Sequence edits in a nanobody modelled against a bacterial CopG family transcriptional regulator

The target is a bacterial CopG family transcriptional regulator, or possibly one domain of it: MDQQITLTLSEAALQRASNLAGVVSRPIEKILADALEYALPDIGSEVLPAVATLSNDEVVALAQARMNAKEDAQLSELLERQQAGALTNGDRATLNNLFQAYLRLWLRQSEALAEAVKRGLRESLSSVA

The starting binder is a nanobody, numbered sequentially along its chain: QVQLVESGGGSVQAGGSLRLSCAASGYTFSTALTAWFRQAPGKGDERVAVISTLMGYTNYADSVKGRFTISQDNAKNTVYLQMNSLKPEDTALYYCASGRLSRYDPSGYNWGQGTQVTVSS

Modelled complex:
């Protein structure tokens, strides 16, 4: 079921969307809707098992999970470029994809850490040296 | 040395409001993912809200949507949790956690010690 929302965009973002719409002869609204659908991850719409339903081994594994080392290094580099105002448009899609993978893992791991403490599999939420 | 220090807790009647602060030293929130958690007596921990200003991301637990707002002031290196329409069920130790999942940080997270919020009927 389609729903409508109203967005406020920067003048620069509207100009870029308008320019593209003119070049490809598509309505600006379609351009924006497709970009959002492409850029948004499936995290919130997917039904994931609650961490409370996982086995103890699964909870511990999630609590210890790490992002792939190559992807982590690439994400770290791109975040530094964004902080410095040096992120190129060509890097933006890559950054968004890596951030969504990081966010998905981070959210699940934080839930698993809390669950591990609740079950007595870990004594506290403190960082471990 | 990283320190996260929460403040702003206290006692309030149901329906009231509080604003919690999580201030960092030796650590910068501007490029991090930061969350507020709460631990109620006899209950497990719950992730209440998450923010990344660099990525323009926020998320809330269903139990607090519409009542709590997470925000971040990078100039003050502080993350806030505005809690409105408080209920007795919101009584908990509230603490913040921040960090990245990275091989360069094997601990995974930095956590504060928390600030107590008590909501009476």
């Amino acid at each position: 079921m389609d729903q409508q929302i109203t967005l406020t965009l920067s003048e620069a973002a509207l100009q870029r969307a308008s320019n593209l719409a003119g070049v490809v002869s598509r309505p600006i609204e379609k351009i924006l809707a497709d970009a959002l659908e492409y850029a948004l991850p499936d995290i919130g719409s997917e039904v994931l098992p609650a961490v409370a339903t996982l086995s103890n081994d699964e909870v511990v594994a999630l609590a210890q999970a790490r992002m792939n080392a190559k992807e982590d290094a690439q994400l770290s580099e791109l975040l530094e470029r964004q902080q410095a105002g040096a992120l190129t448009n060509g890097d933006r899609a890559t950054l968004n994809n890596l951030f969504q993978a990081y966010l998905r893992l981070w959210l699940r791991q934080s839930e698993a850490l809390a669950e591990a403490v609740k079950r007595g599999l870990r004594e506290s939420l403190s960082s471990v040296a | 040395q990283v320190q996260l220090v929460e403040s702003g807790g206290g006692s309030v009647q149901a329906g009231g409001s509080l604003r919690l602060s999580c201030a960092a030293s030796g650590y910068t929130f501007s490029t991090a993912l930061t969350a507020w958690f709460r631990q109620a007596p006899g209950k497990g921990d719950e992730r209440v809200a998450v923010i990344s200003t660099l990525m323009g991301y926020t998320n809330y637990a269903d139990s607090v949507k519409g009542r709590f707002t997470i925000s971040q002031d990078n100039a003050k290196n502080t993350v806030y949790l505005q809690m409105n329409s408080l209920k007795p069920e919101d009584t908990a130790l509230y603490y913040c956690a921040s960090g990245r999942l990275s091989r360069y940080d094997p601990s995974g997270y930095n956590w504060g010690q928390g600030t107590q919020v008590t909501v009476s009927s």

All structures and binding effects are computed, and none is measured.

Computed against the starting design, isoleucine in place of Leu54 (CDR2) with phenylalanine in place of Tyr104 (CDR3) is positive for binding. Ile54 keeps the contact with target Leu79 and the backbone hydrogen bond to Gln82, while its side chain moves from Gln82 to Gln83. Phe104 only grazes target Asp72. These small changes do not clearly explain the gain. Both edits are carried forward in this design, now the incumbent.

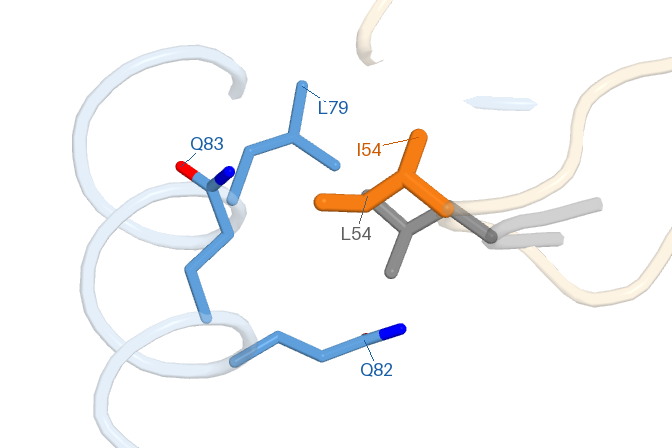
Isoleucine in place of Leu54 near target Leu79, Gln82 and Gln83, with the old side chain gray, the new one orange and target residues blue. These views use one predicted model apiece and draw its polar contacts as dashes; the description keeps to bonds found in a majority of the models.

With methionine in place of Ser98 and valine in place of Leu101, both in CDR3, predicted affinity decreases. Leu101 lies against target Phe99 and Tyr102, whereas the shorter valine meets Leu79 instead, and the binder shifts. Met98 finds no stable partner. Leaving the aromatic pair may account for the loss.

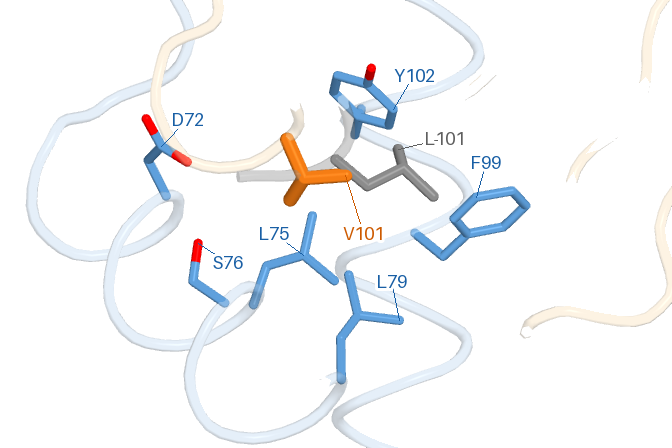
Valine in place of Leu101, with target Leu79, Phe99 and Tyr102.

Introduced together, alanine in place of Tyr57 (CDR2) and, in CDR3, tyrosine in place of Leu101, asparagine in place of Ser102 and glutamate in place of Gly108 compromise predicted affinity. The binder cannot be placed reliably, so its new contacts are unknown. Removing the Tyr57 ring, which covers target Phe99 and Leu103, is one plausible cost.

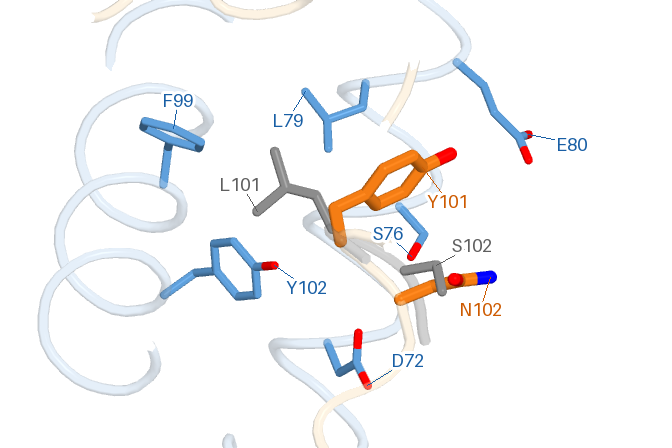
Tyrosine in place of Leu101 and asparagine in place of Ser102, with target Asp72, Ser76, Phe99 and Tyr102.

Isoleucine in place of Leu33 (CDR1), methionine in place of Ile54, arginine in place of Tyr57 and phenylalanine in place of Tyr109 (CDR3) greatly weaken predicted binding. The pose is again uncertain. In the incumbent, Leu33 sits among target Phe99, Tyr102, Leu103 and Trp106. Reshaping it while bringing a charge to position 57 may disturb this hydrophobic patch.

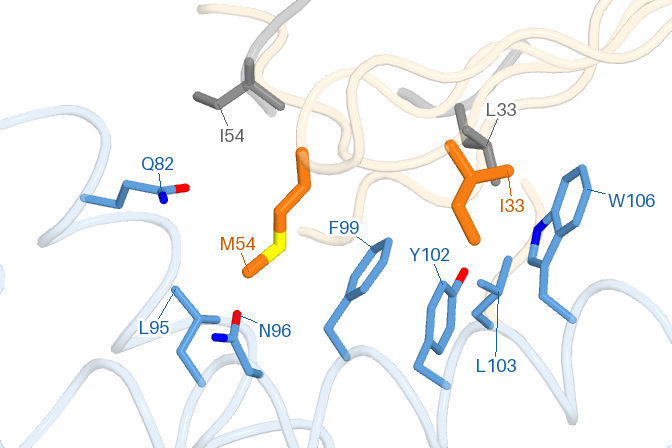
Isoleucine in place of Leu33 and methionine in place of Ile54, with target Gln82, Phe99, Tyr102, Leu103 and Trp106.

Computed against the incumbent, proline in place of Leu101 with phenylalanine in place of Tyr109 is strongly positive for binding. Pro101 gives up target Phe99 but nestles among Leu75, Leu79 and Tyr102. Phe109 keeps the tyrosine's contacts with target Trp106, Gln109 and Leu113 and adds Ser110. Binder Ser102 now hydrogen-bonds to target Asp72, suggesting that proline's constrained backbone helps position the loop. Both edits are kept. Their shares cannot be separated, but Phe109 alone seems unlikely to explain the preceding design's loss.

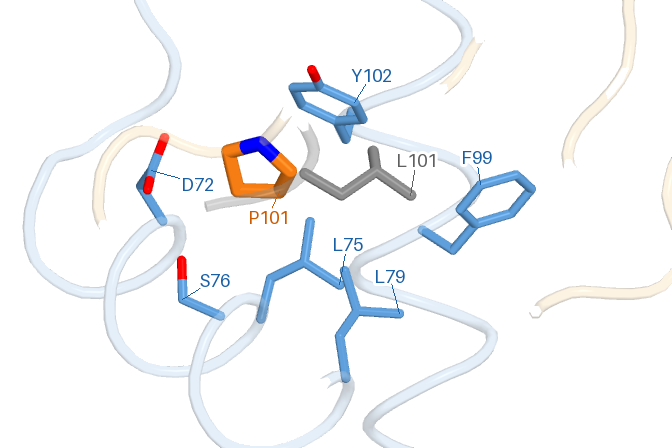
Proline in place of Leu101, with target Leu75, Leu79, Phe99 and Tyr102.

With lysine in place of Ile54 and aspartate in place of Gly99 (CDR3), predicted affinity falls steeply. Lys54 still touches target Gln82 but loses the backbone hydrogen bond to it, along with Leu79 and Gln83. Asp99 presses against target Tyr102 and Trp106, where a carboxylate is probably poorly accommodated. The binder shifts, and its Pro101 leaves target Leu75.

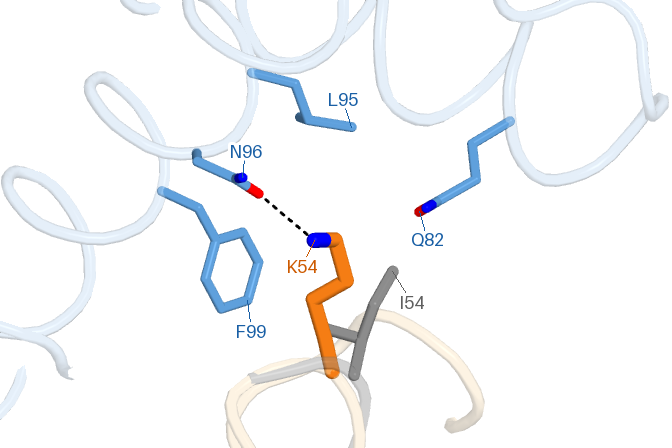
Lysine in place of Ile54, with target Gln82, Leu95 and Phe99 and the old binder superposed on the new pose.

Introducing glutamine in place of Ala35 (CDR1), leucine in place of Ile54, glycine in place of Ser98 and valine in place of Phe109 severely compromises predicted affinity. No dependable pose emerges. Ala35 and Phe109 both adjoin target Trp106 in the incumbent, so crowding at the first and a gap at the second are possible causes.

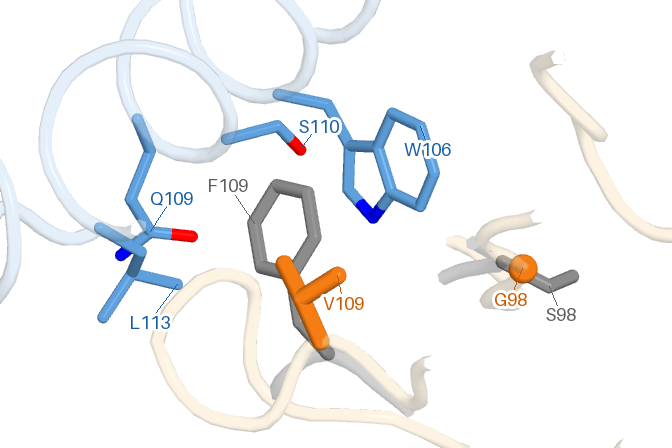
Valine in place of Phe109 and glycine in place of Ser98, with target Trp106, Gln109, Ser110 and Leu113.

In CDR3, arginine in place of Pro101 and glutamine in place of Arg103 weaken predicted binding. Arg101 abandons the proline's hydrophobic site and hydrogen-bonds to the backbone of target Ala63, coming close to the like-charged Arg66. Gln103 gains a backbone hydrogen bond to target Asp72 but gives up salt bridges with Glu77 and Glu80. The new polar contacts apparently do not offset the losses.

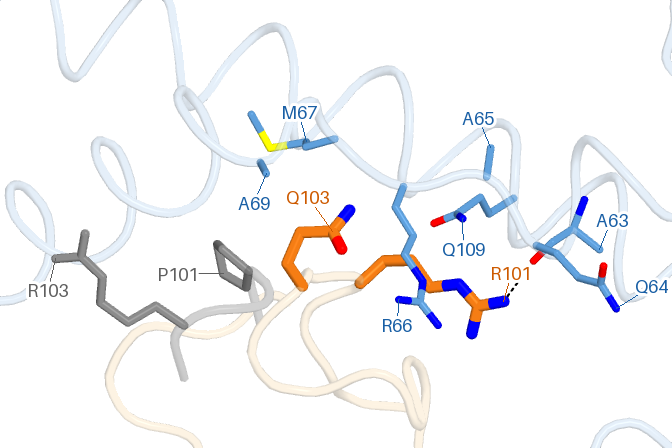
Arginine in place of Pro101 and glutamine in place of Arg103, with target Ala63, Gln64 and Arg66 and the old binder superposed on the new pose.

Computed against the incumbent, glutamate in place of Ser52 (CDR2) with asparagine in place of Phe109 is negative for binding. Like serine, Glu52 touches target Phe99, but it sets a charge beside that ring. Asn109 retains only target Leu113, probably being too small and polar to cover Trp106 as well.

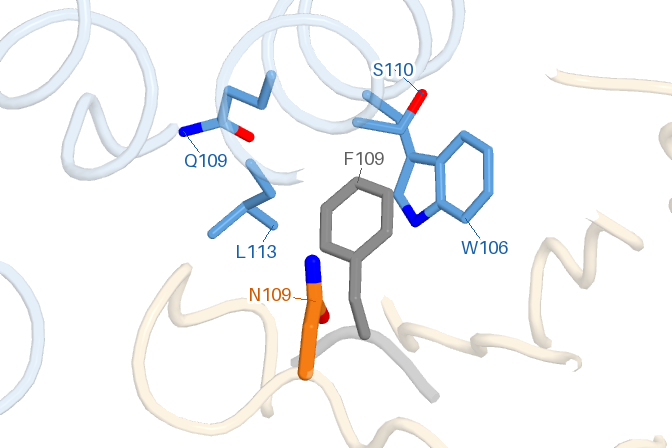
Asparagine in place of Phe109, with target Trp106, Gln109, Ser110 and Leu113.

With alanine in place of Leu33, threonine in place of Tyr57, aspartate in place of Ser102 and tryptophan in place of Phe109, predicted affinity decreases. Trp109 preserves the phenylalanine's contacts, so the cause may lie elsewhere. Ala33 and Thr57 both lose target Phe99 and Leu103, Asp102 lacks the serine's hydrogen bonds to target Asp72, and the binder moves.

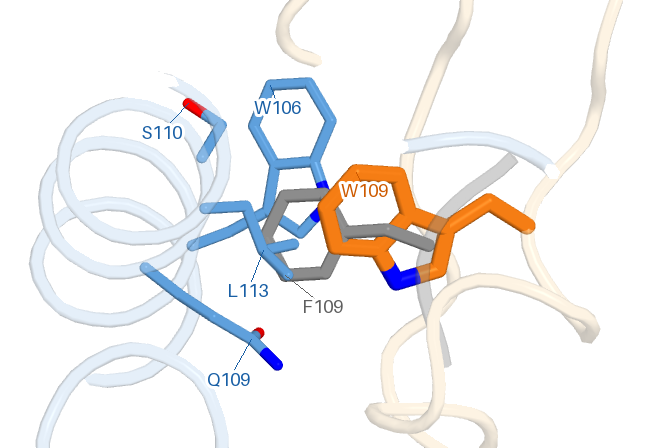
Tryptophan in place of Phe109, with target Trp106, Gln109, Ser110 and Leu113.

Introduced together, methionine in place of Val50 (CDR2) and histidine in place of Pro101 sharply compromise predicted affinity. Valine only skims target Leu107, while Met50 settles against Leu103, Trp106 and Leu107. However, framework Arg47 loses its salt bridge with target Glu111, His101 misses target Leu75, and binder Ser102 loses its backbone hydrogen bond to Asp72. The added hydrophobic contact seems insufficient to compensate.

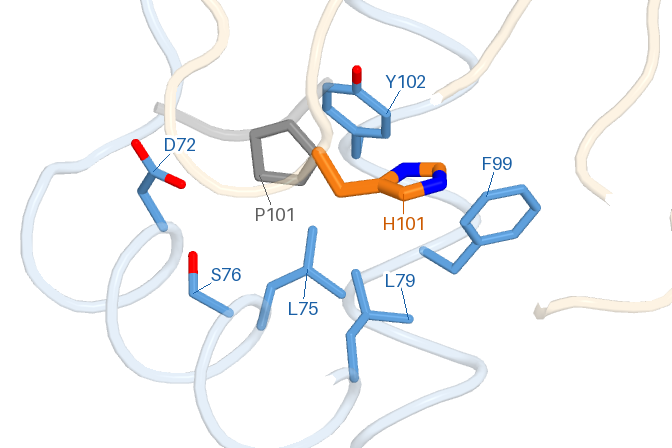
Histidine in place of Pro101, with target Asp72, Leu75, Leu79 and Tyr102.

Phenylalanine in place of Leu33 and threonine in place of Ser52 greatly weaken predicted binding, and the binder's position becomes uncertain. Both original residues touch target Phe99 and both replacements are larger, so the patch may have little room to spare.

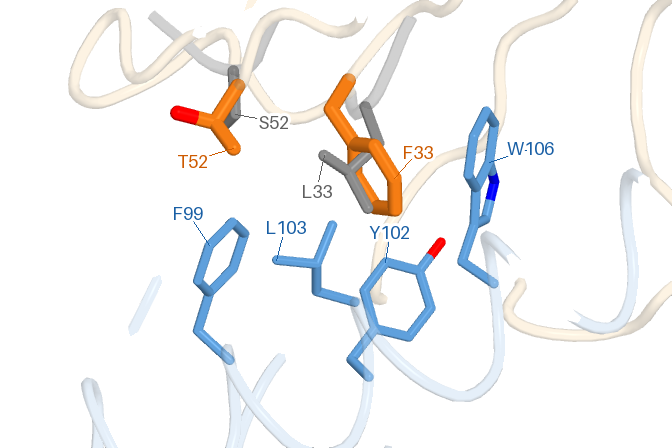
Phenylalanine in place of Leu33 and threonine in place of Ser52, superposed on the earlier pose, with target Phe99, Tyr102, Leu103 and Trp106.

Computed against the incumbent, phenylalanine in place of Leu33, isoleucine in place of Thr34 (CDR1), arginine in place of Pro101 and serine in place of Arg103 are together strongly negative for binding. The binder docks differently, with Phe33 leaving the aromatic patch for target Leu113. Arg101 trades the proline's contacts for a hydrogen bond to target Ser76, while Ile34 and Ser103 engage little or nothing. Phe33 recurs in a large loss, consistent with a poor fit, although it is not tested alone.

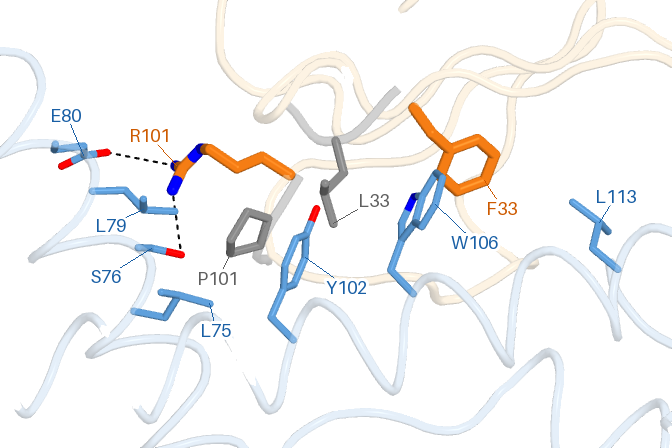
Arginine in place of Pro101 and phenylalanine in place of Leu33, with target Ser76, Tyr102, Trp106 and Leu113.

With serine in place of Thr53 (CDR2) and, in CDR3, lysine in place of Gly99, glycine in place of Ser102 and arginine in place of Asp105, predicted affinity increases. Gly99 only brushes the target, but Lys99 lies along Trp106, bonds to it through its own backbone, and hydrogen-bonds to target Gln109 and the backbone of Ala65. Its long aliphatic stem and polar tip plausibly suit this mixed surface better than aspartate does. Gly102 makes backbone hydrogen bonds to target Arg66 and Asp72, while Ser53 and Arg105 make little or no contact. The gain survives the loss of binder Arg103's salt bridge with target Glu80, and all four edits pass into the incumbent.

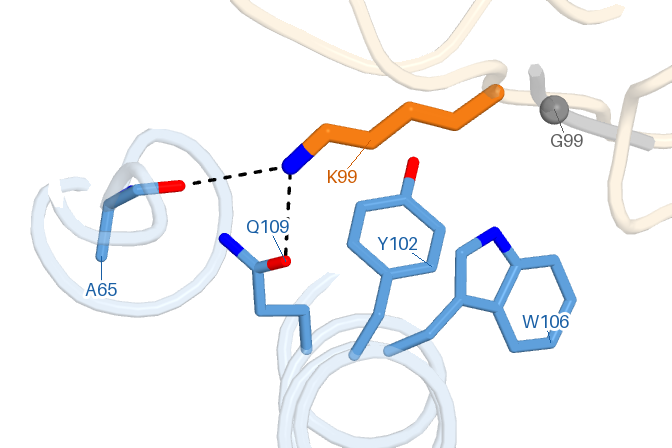
Lysine in place of Gly99, with target Ala65, Tyr102, Trp106 and Gln109.

Introduced into CDR3, tryptophan in place of Ala97 and histidine in place of Asn110 compromise predicted affinity. Alanine hardly reaches the target, whereas Trp97 rests against Ser110 and Leu113. Position 110 of the binder remains unengaged. Lys99 and Gly102 lose their backbone hydrogen bonds to target Trp106 and Arg66, respectively, perhaps because the bulky ring displaces the loop.

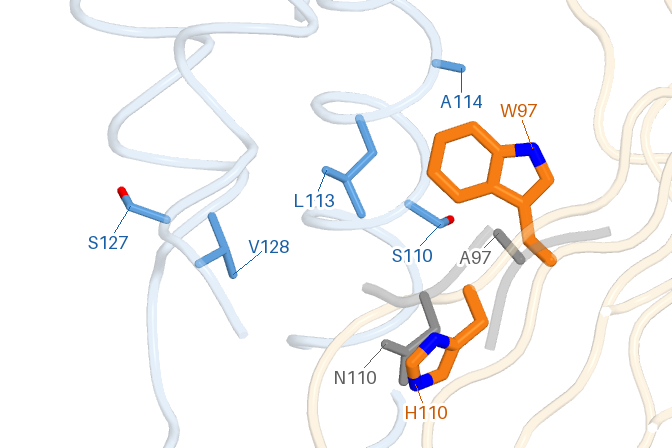
Tryptophan in place of Ala97 and histidine in place of Asn110, with target Ser110, Leu113 and Ala114.

In CDR3, histidine in place of Lys99, aspartate in place of Arg105, glycine in place of Ser107 and lysine in place of Phe109 weaken predicted binding. His99 hydrogen-bonds to target Tyr102 instead of Ala65 and Gln109, Gly107 loses target Gln64 and Arg66, and Asp105 remains marginal. Lys109 keeps much of the ring's footprint and hydrogen-bonds to target Gln109, so the loss may stem from a looser hold on the target's Ala65–Arg66 loop.

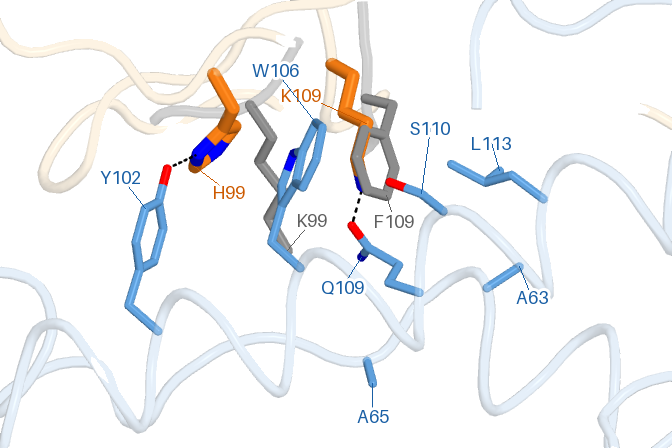
Lysine in place of Phe109 and histidine in place of Lys99, with target Ala65, Tyr102, Trp106, Gln109 and Leu113.

The best design carries Ser53, Ile54, Lys99, Pro101, Gly102, Phe104, Arg105 and Phe109. Its interface is confidently modelled, and it is predicted to bind far better than the starting nanobody: QVQLVESGGGSVQAGGSLRLSCAASGYTFSTALTAWFRQAPGKGDERVAVISSIMGYTNYADSVKGRFTISQDNAKNTVYLQMNSLKPEDTALYYCASKRPGRFRPSGFNWGQGTQVTVSS

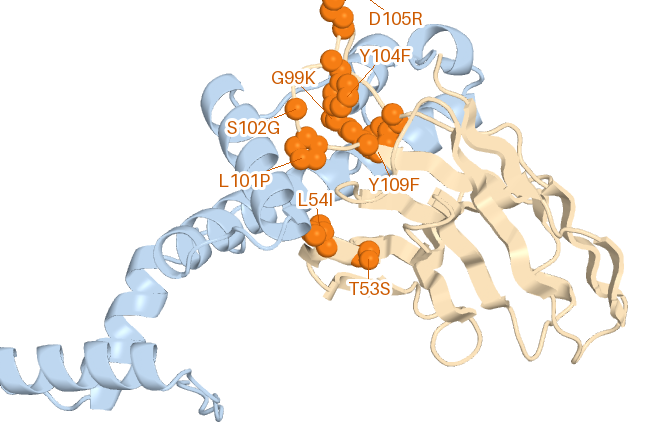
The final complex, with the target pale blue, the binder pale orange and side chains that differ from the start as orange spheres.

Although no edit is tested alone, the predictions favor closely fitted hydrophobic cover of target Phe99, Tyr102, Leu103 and Trp106, supplied by binder Leu33 and Tyr57 with small residues at 35 and 52. They favor isoleucine at binder position 54 beside target Leu79 and Gln82, proline at 101 against Leu75, Leu79 and Tyr102, and phenylalanine at 109 across Trp106 and Leu113. Binder Lys99, Gly102 and Ser107 add hydrogen bonds to the target's Gln64–Arg66 stretch, while framework Phe37, Arg47 and Trp111 extend the interface from target Leu107 to Leu125. The predictions disfavor designs that resize binder residue 33, remove the ring at 57 or 109, replace Pro101 with a large polar residue, or put charge at 52, 54 or 57. They also disfavor added bulk at 50 or 97 when it comes at the expense of existing polar contacts.